Designing an antibody Fv against a response regulatory domain

How does a binder cover a greasy patch that has charges all around it? Burying nonpolar side chains is favorable, but stripping water from a charged group is costly unless a partner takes its place. Our target, a response regulatory domain-containing protein from Gammaproteobacteria, poses just this problem. The structures and binding outcomes here are all computed predictions, with no measurements behind them.

The target sequence: MNDNTNIIIVDDDPAHIALVKRNLSKCGLAKNITTFNSGQQVLDFVYNKGEFAEQSPPQQILILLDINMPGINGIEVLKTLKNQVASQHIPVIMLTTSDDPAEIDTCFQLGCNAYLVKPVEHQQFAEKIQELGHFLTATQIPRFVS

The starting Fv: VH: QVQLQESGPGLVAPSQSLSITCTVSGFSLTSYAVNWVRQPPGKGLEWLGMIYPKGSTNYNSALKSRLSISKDNSKSQVFLKMNSLHTDDTARYYCARLSLGILGYWGQGTTVTVSS VL: DIVLTQSPASLSASVGETVTITCRASGNIDFFLAWYQQKQGKSPQLLVYYEDNLADGVPSRFSGSGSGTQYSLKINSLQPDDFGSYYCQHEENGIVTFGGGTKLEIK

The two are predicted to dock like this:
């Protein structure tokens, strides 16, 4: 993953965001982390709307997306991103507390690239994020199609 | 908005049982653990136990023979039961939401006095 | 189980002073330490989490630091609203542990 890739963390819980950031930073992925606490914020960011109207998104982004958020939830965010030609190439990894098989199946049918269940214990959560970070350092991320 | 609120009996006689209900809103009991913490008058915080999203429990080892924590996910309620009360159990009892090692949201607490 | 030893147990200070409260863990807790503020008659409130992250709405004059087994909460330029009790906390394997507390009183 090159140095210009922006990792977007979308989660309404600040403790989850903080732990993800810290453990991705331990994997050397700290350079371009952006965080949002709502589904609307990430959609506005990707599509240059609202508070982001004067900004272009980075050419390479990867989204770590929680499902359970007030307002627009993570499944609706995923659906929106994968239904638009301009954003459907963006890799989306679900990172959420739900382990419901039906919800996992729905997310893959909508086009998420991976689905990770958050462990309840923070040590196991940190270990899982470090494993994700090591995987991401070994991968290529698609460029944003304009 | 995340909220927790405790409801308890106020005054309880020694040797009886204590029952306290924690009613939660703004989150699901299937997604977060809820903890019970007490504070005797003028003293520090003492963790009593927790119930996980899937229903398993952990207890303070010094108290576990007297404690039971349960919940009703559909009613958004967590229950604390403590048996064989004595006056040292007089305290303010809190429920709090645990997320990844952090007790970010607390109830107002309810005072329980154990007195004859 | 991890034991948290807080010091001092009580502290008197004047408005405008800088104070430091310490929390020592009986084993390595790898930044998984939180600090709570409790004002008289109120519930505890999260102040700092994961060693050095300020909770929402907490003024920047509060700061956390530490690593391994040794952690500190620093309060710069004390304000009248800062007096009360402070607790450190750790969670590991479903067991929550609090420090004994530090009562911060006006001098």
């Amino acid at each position: 993953m090159n140095d210009n890739t922006n990792i977007i963390i979308v989660d309404d819980d600040p403790a989850h965001i903080a732990l993800v950031k810290r453990n991705l930073s331990k994997c050397g992925l700290a350079k371009n982390i952006t965080t949002f606490n709502s589904g609307q914020q990430v959609l506005d960011f990707v599509y240059n709307k609202g508070e982001f109207a004067e900004q272009s998104p980075p050419q390479q982004i990867l989204i770590l997306l929680d499902i359970n958020m007030p307002g627009i939830n993570g499944i609706e965010v995923l659906k929106t991103l994968k239904n638009q030609v301009a954003s459907q190439h963006i890799p989306v990894i679900m990172l959420t507390t739900s382990d419901d098989p039906a919800e996992i199946d729905t997310c893959f049918q909508l086009g998420c690239n991976a689905y990770l269940v958050k462990p309840v214990e923070h040590q196991q959560f940190a270990e899982k994020i470090q494993e994700l970070g090591h995987f991401l350092t070994a991968t290529q991320i698609p460029r944003f199609v304009s | 908005q995340v909220q927790l609120q405790e409801s308890g009996p106020g005054l309880v006689a020694p040797s009886q049982s204590l029952s306290i209900t924690c009613t939660v809103s703004g989150f699901s009991l299937t997604s977060y653990a809820v903890n019970w913490v007490r504070q005797p008058p003028g003293k520090g915080l003492e963790w009593l136990g927790m119930i996980y999203p899937k229903g398993s429990t952990n207890y303070n080892s010094a108290l576990k023979s007297r404690l039971s924590i349960s919940k009703d996910n559909s009613k958004s309620q967590v229950f604390l039961k403590m048996n064989s009360l004595h006056t040292d159990d007089t305290a303010r009892y809190y429920c709090a939401r645990l997320s990844l090692g952090i007790l970010g949201y607390w109830g107002q607490g309810t005072t329980v006095t154990v007195s004859s | 189980d991890i034991v948290l030893t807080q010091s001092p147990a009580s502290l008197s200070a004047s408005v405008g002073e800088t104070v430091t409260i310490t929390c020592r863990a009986s084993g390595n807790i790898d930044f998984f330490l939180a600090w709570y503020q409790q004002k008289q008659g109120k519930s505890p409130q999260l102040l700092v989490y994961y060693e050095d992250n300020l909770a929402d709405g907490v003024p920047s004059r509060f700061s956390g630091s530490g690593s391994g087994t040794q952690y500190s909460l620093k309060i710069n330029s004390l304000q009248p609203d800062d007096f009360g009790s402070y607790y450190c906390q750790h969670e590991e394997n479903g067991i929550v542990t609090f420090g004994g507390g530090t009562k911060l009183e006006i001098k």

Numbering runs sequentially along each chain and follows no antibody scheme. Binder residues carry VH or VL, and all others belong to the target.

At the start, VH Leu100 sits among the target's His16, Leu19, His122 and Phe125, while VL aromatic rings cover the helix bearing Ala15, Ala18 and Leu19. Salt bridges reach the acidic loop residues Asp13 and Asp99 and the basic helix residues Arg22 and Lys26. Each candidate is made from the best design so far, the parent, and compared with it.

1. Does VH Tyr52Glu, in CDR-H2, do anything to predicted binding at all? Yes, it strengthens it. The tyrosine lies against Val120 and Glu121 and hydrogen-bonds to the latter, whereas the glutamate makes no lasting contact. Elsewhere, VH Tyr32 gains a hydrogen bond to Asp13. The lost contacts do not explain an improvement, though removing the ring may let the loops settle more favorably. This candidate becomes the parent.

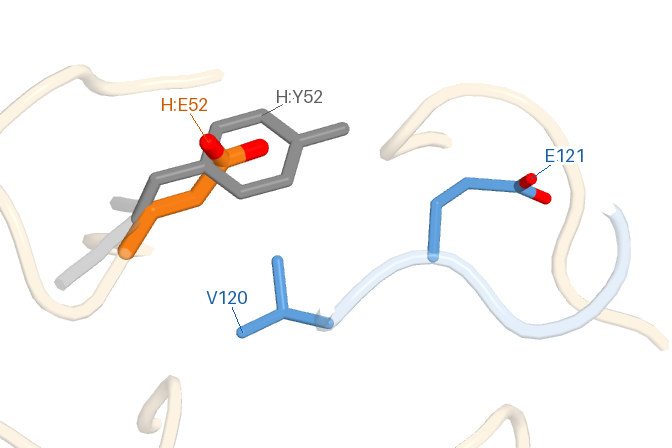
VH Tyr52Glu near Val120 and Glu121, with the old side chain gray, the new one orange and the target's residues blue. Only one of the repeated predictions is pictured each time, with dashes for its possible hydrogen bonds; the text counts only contacts that most of the models share.

2. Does the VH Leu100Ile candidate, changed in CDR-H3, hold the target more tightly? Seemingly not; its predicted grip loosens greatly. Both isomers touch His16, Leu19, His122 and Phe125, but among other shifts, VL Glu91 loses a hydrogen bond to His122. Isoleucine branches closer to the backbone, so it may fit the same neighbors less comfortably. The leucine stays.

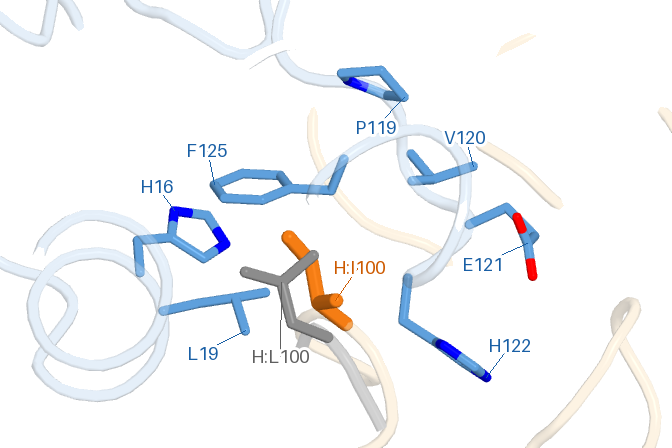
VH Leu100Ile among the target's His16, Leu19, His122 and Phe125.

3. If VH Gly104Asp were made in CDR-H3, would you expect a stronger or weaker binder? Much weaker, by prediction. The glycine has no steady contact, while the aspartate brings a negative charge near Asp13. Repulsion or lost backbone freedom could be costly in this parent, which is kept unchanged.

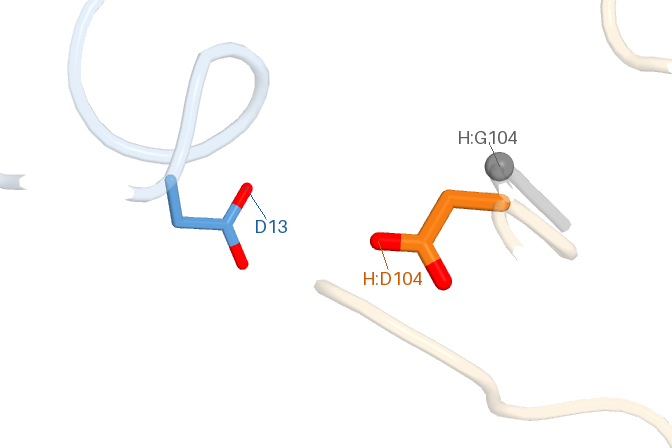
VH Gly104Asp beside the target's Asp13.

4. Do VL Phe31Lys in CDR-L1 and VL Glu91Tyr in CDR-L3 together affect predicted binding? Yes, they weaken it. The phenylalanine rests on Leu19 and Arg22, but the lysine only grazes Arg22. The tyrosine replaces a like-charge approach to Glu121 with a hydrogen bond, which looks attractive, yet VH Tyr32 and VH Ser99 both lose their bonds to Asp13. The losses may outweigh the gains, although neither change can be blamed alone. Both are dropped.

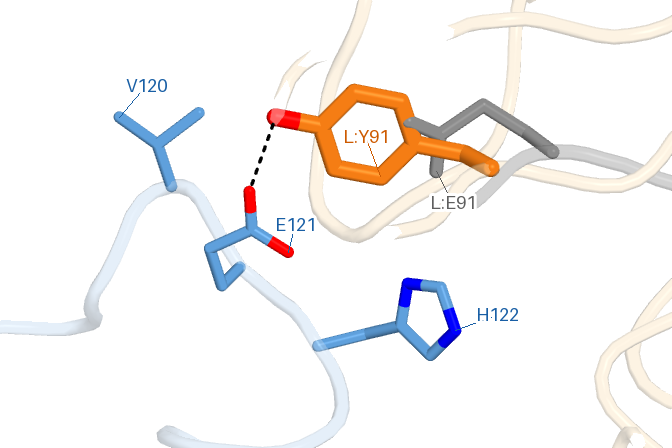
VL Glu91Tyr with the target's Val120, Glu121 and His122.

5. Does VH Ser99Asp, in CDR-H3, give a tighter hold? Apparently not; the modelled hold loosens. The serine hydrogen-bonds to both Asp13 and His16. Aspartate keeps the His16 bond but confronts Asp13 with its own charge, and VH Tyr32 and VH Arg97 lose their links to Asp13 as well. One acid seems to unsettle a whole polar network, and the parent stands.

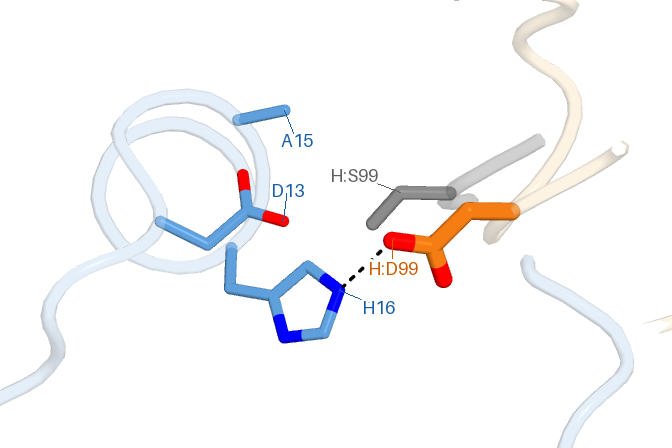
VH Ser99Asp with the target's Asp13, Ala15 and His16.

6. Would you call VH Arg97Asn, at the base of CDR-H3, a stronger or weaker binder? Far weaker, as computed. The arginine forms a salt bridge with Asp13, while the shorter, neutral asparagine finds no stable partner. No other contact changes, which points to that bridge as an important anchor. The arginine is retained.

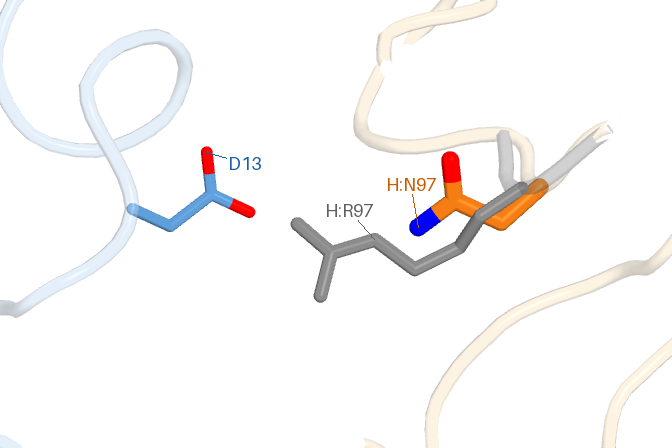
VH Arg97Asn and the target's Asp13.

7. Does the framework change VL Tyr49Met make any difference? Yes, it strengthens predicted binding. The tyrosine only brushes Pro14, Ala15 and Ala18, whereas methionine settles against Pro14 and Ala18. A flexible nonpolar chain probably follows this surface of small side chains better than a rigid ring. Other contacts shift too, including loss of the bridge from VH Lys54 to Asp99, but the candidate becomes the parent.

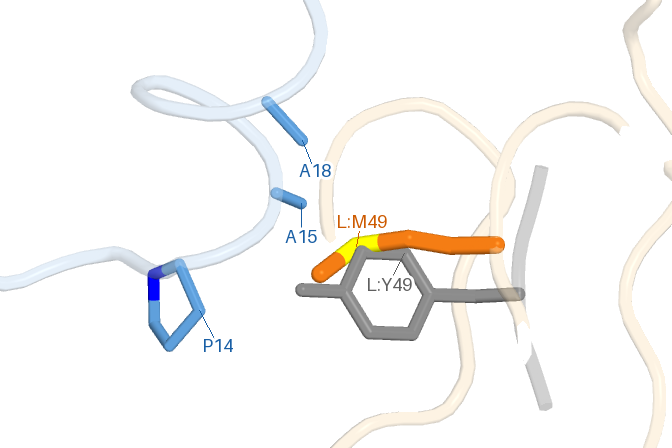
VL Tyr49Met beside the target's Pro14, Ala15 and Ala18.

8. Does a candidate with VH Gly104Asp and the CDR-L1 change VL Phe32Tyr hold on more tightly? Seemingly yes, by prediction. The VL ring keeps His122 and trades Gln123 for Leu19. VH Pro53 meets Val120 and VH Lys54 regains Asp99, while the bridge from VL Glu51 to Arg22 is among the losses. The new aspartate again lies near Asp13. Since it did badly alone, it is tempting to credit the tyrosine, but the parent has changed since then and the tyrosine is not tested separately. Both changes are carried forward.

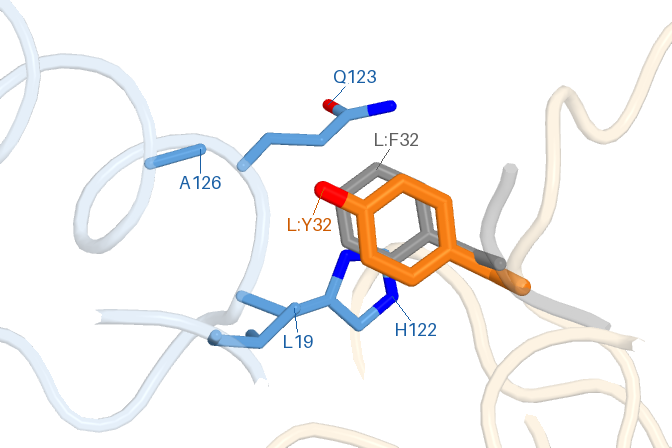
VL Phe32Tyr with the target's Leu19, His122, Gln123 and Ala126.

9. If VH Ile102Leu were made in CDR-H3, would the result be stronger or weaker? Weaker, in the model. The isoleucine scarcely reaches Ala15. Leucine makes fuller contact, but VL Met49 loses its own contact with that alanine. The two side chains may be competing for one small surface, so the isoleucine remains.

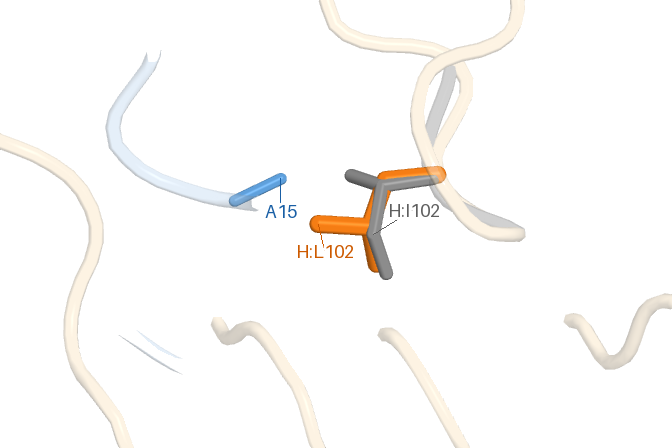
VH Ile102Leu next to the target's Ala15.

10. Do VL Phe31Pro and VL Tyr32Phe do anything to computed binding? Yes, they weaken it sharply. Proline keeps the contact with Arg22 but gives up Leu19, and it may also constrain CDR-L1. The neighboring ring, now without its hydroxyl, still touches Leu19 and His122 and adds Gln123. Farther off, VH Pro53 and VH Lys54 lose Val120 and Asp99. We cannot divide the cost between the changes, and neither is kept.

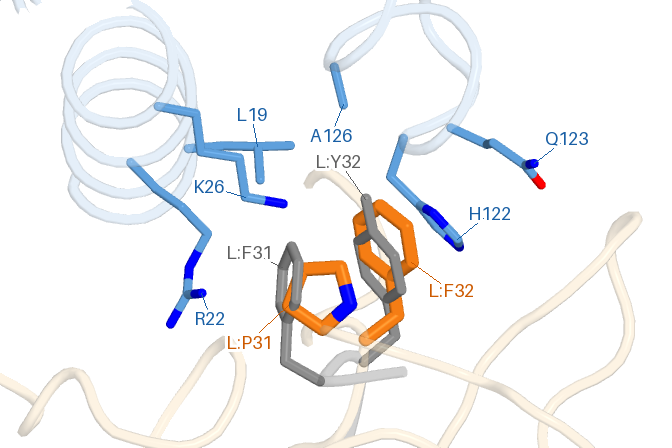
VL Phe31Pro and VL Tyr32Phe near the target's Leu19, Arg22, His122 and Gln123.

11. Does VH Leu100His tighten the grip? Seemingly not; the predicted grip is much looser. Histidine keeps the leucine's neighbors except Val120, and adds hydrogen bonds to His16 and the backbone of Pro119. Meanwhile VL Tyr50 loses its backbone bond to Arg22. The new bonds probably fail to repay the cost of burying a polar ring where leucine fits, and the parent stays as it is.

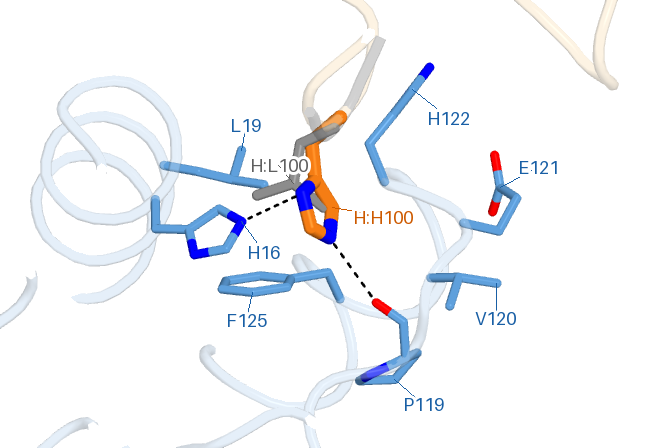
VH Leu100His among the target's His16, Leu19, Pro119, Val120, His122 and Phe125.

12. With VH Ser99Asp and VH Asp104Asn together, would you expect stronger or weaker binding? Much weaker, the prediction says. Asparagine removes one negative charge from near Asp13, but the new aspartate puts another where serine supplied a hydrogen bond. Once more, VH Tyr32 and VH Arg97 let go of Asp13, and VH Lys54 also loses Asp99. The echo of candidate 5 suggests that the position of an acid matters more than the loop's net charge. Both changes are discarded.

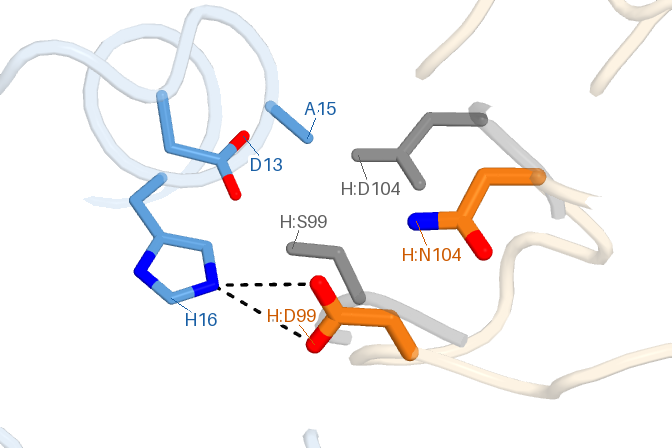
VH Ser99Asp and VH Asp104Asn with the target's Asp13, Ala15 and His16.

13. Do VL Phe31Tyr and the CDR-L2 change VL Tyr50Ile alter predicted binding? Yes, they weaken it greatly. The new tyrosine keeps Leu19 and Arg22 and adds a hydrogen bond to the arginine. The isoleucine retains Ala15 and Leu19 but loses Ala18 and the backbone bond to Arg22, whose salt bridge passes from VL Asp52 to VL Glu51. Poorer coverage of the helix is a plausible cause, though the pair does not isolate it. The parent is retained.

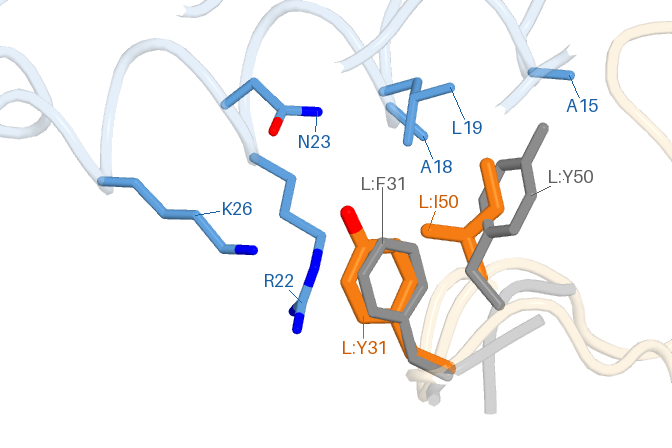
VL Phe31Tyr and VL Tyr50Ile along the target's Ala15, Ala18, Leu19 and Arg22.

14. Does VL Asp52Glu, also in CDR-L2, hold the target more firmly? Seemingly not; its predicted grip stays similar. The longer acid loses the salt bridge to Arg22, and VL Tyr50 loses its backbone bond to the same residue. These links may be worth little on balance, perhaps because water can replace them. The aspartate stays.

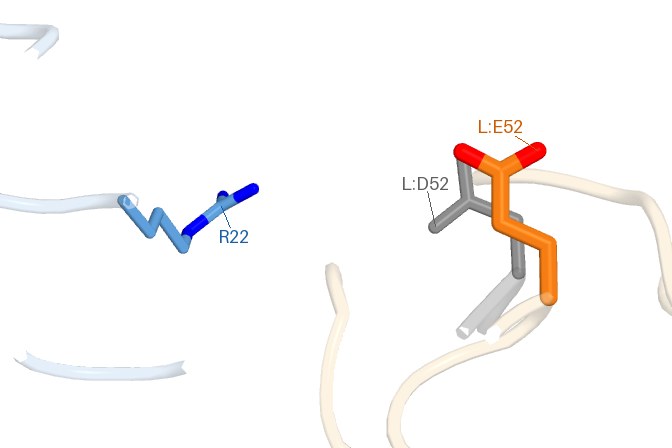
VL Asp52Glu and the target's Arg22.

The best design overall is candidate 8, carrying VH Tyr52Glu, VH Gly104Asp, VL Phe32Tyr and VL Tyr49Met. It is predicted to bind far better than the starting Fv, and its interface is modelled with confidence.

Its sequence: VH: QVQLQESGPGLVAPSQSLSITCTVSGFSLTSYAVNWVRQPPGKGLEWLGMIEPKGSTNYNSALKSRLSISKDNSKSQVFLKMNSLHTDDTARYYCARLSLGILDYWGQGTTVTVSS VL: DIVLTQSPASLSASVGETVTITCRASGNIDFYLAWYQQKQGKSPQLLVMYEDNLADGVPSRFSGSGSGTQYSLKINSLQPDDFGSYYCQHEENGIVTFGGGTKLEIK

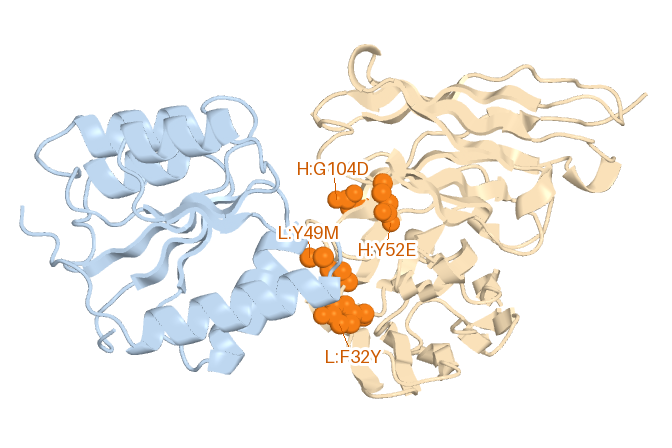
The final complex, with the target pale blue, the binder pale orange and the side chains that differ from the start as orange spheres.

So what does this target want from a binder? The predictions favor leucine at VH 100, nestled among His16, Leu19, Val120, His122 and Phe125, where neither its isomer nor a polar ring substitutes. Around Asp13 they favor a positive charge and hydrogen-bond donors, supplied by VH Arg97, VH Ser99 and VH Tyr32.

Along the helix from Pro14 to Arg22, they favor a flexible methionine at VL 49, with isoleucine rather than leucine at VH 102. Aromatic rings at VL 31, 32 and 50 also belong to the favored design, though the evidence there comes only from paired changes. VH 52 does better as glutamate than as tyrosine, and the salt bridge from VL 52 appears dispensable.

The predictions argue against an acid at VH 99, against losing the arginine at VH 97, and against thinning the aromatic cover of the helix. An acid at VH 104 calls for caution, since it succeeds only alongside other changes. Finally, an added hydrogen bond is no promise of better predicted binding here when the nonpolar fit or the network around Asp13 suffers along with it.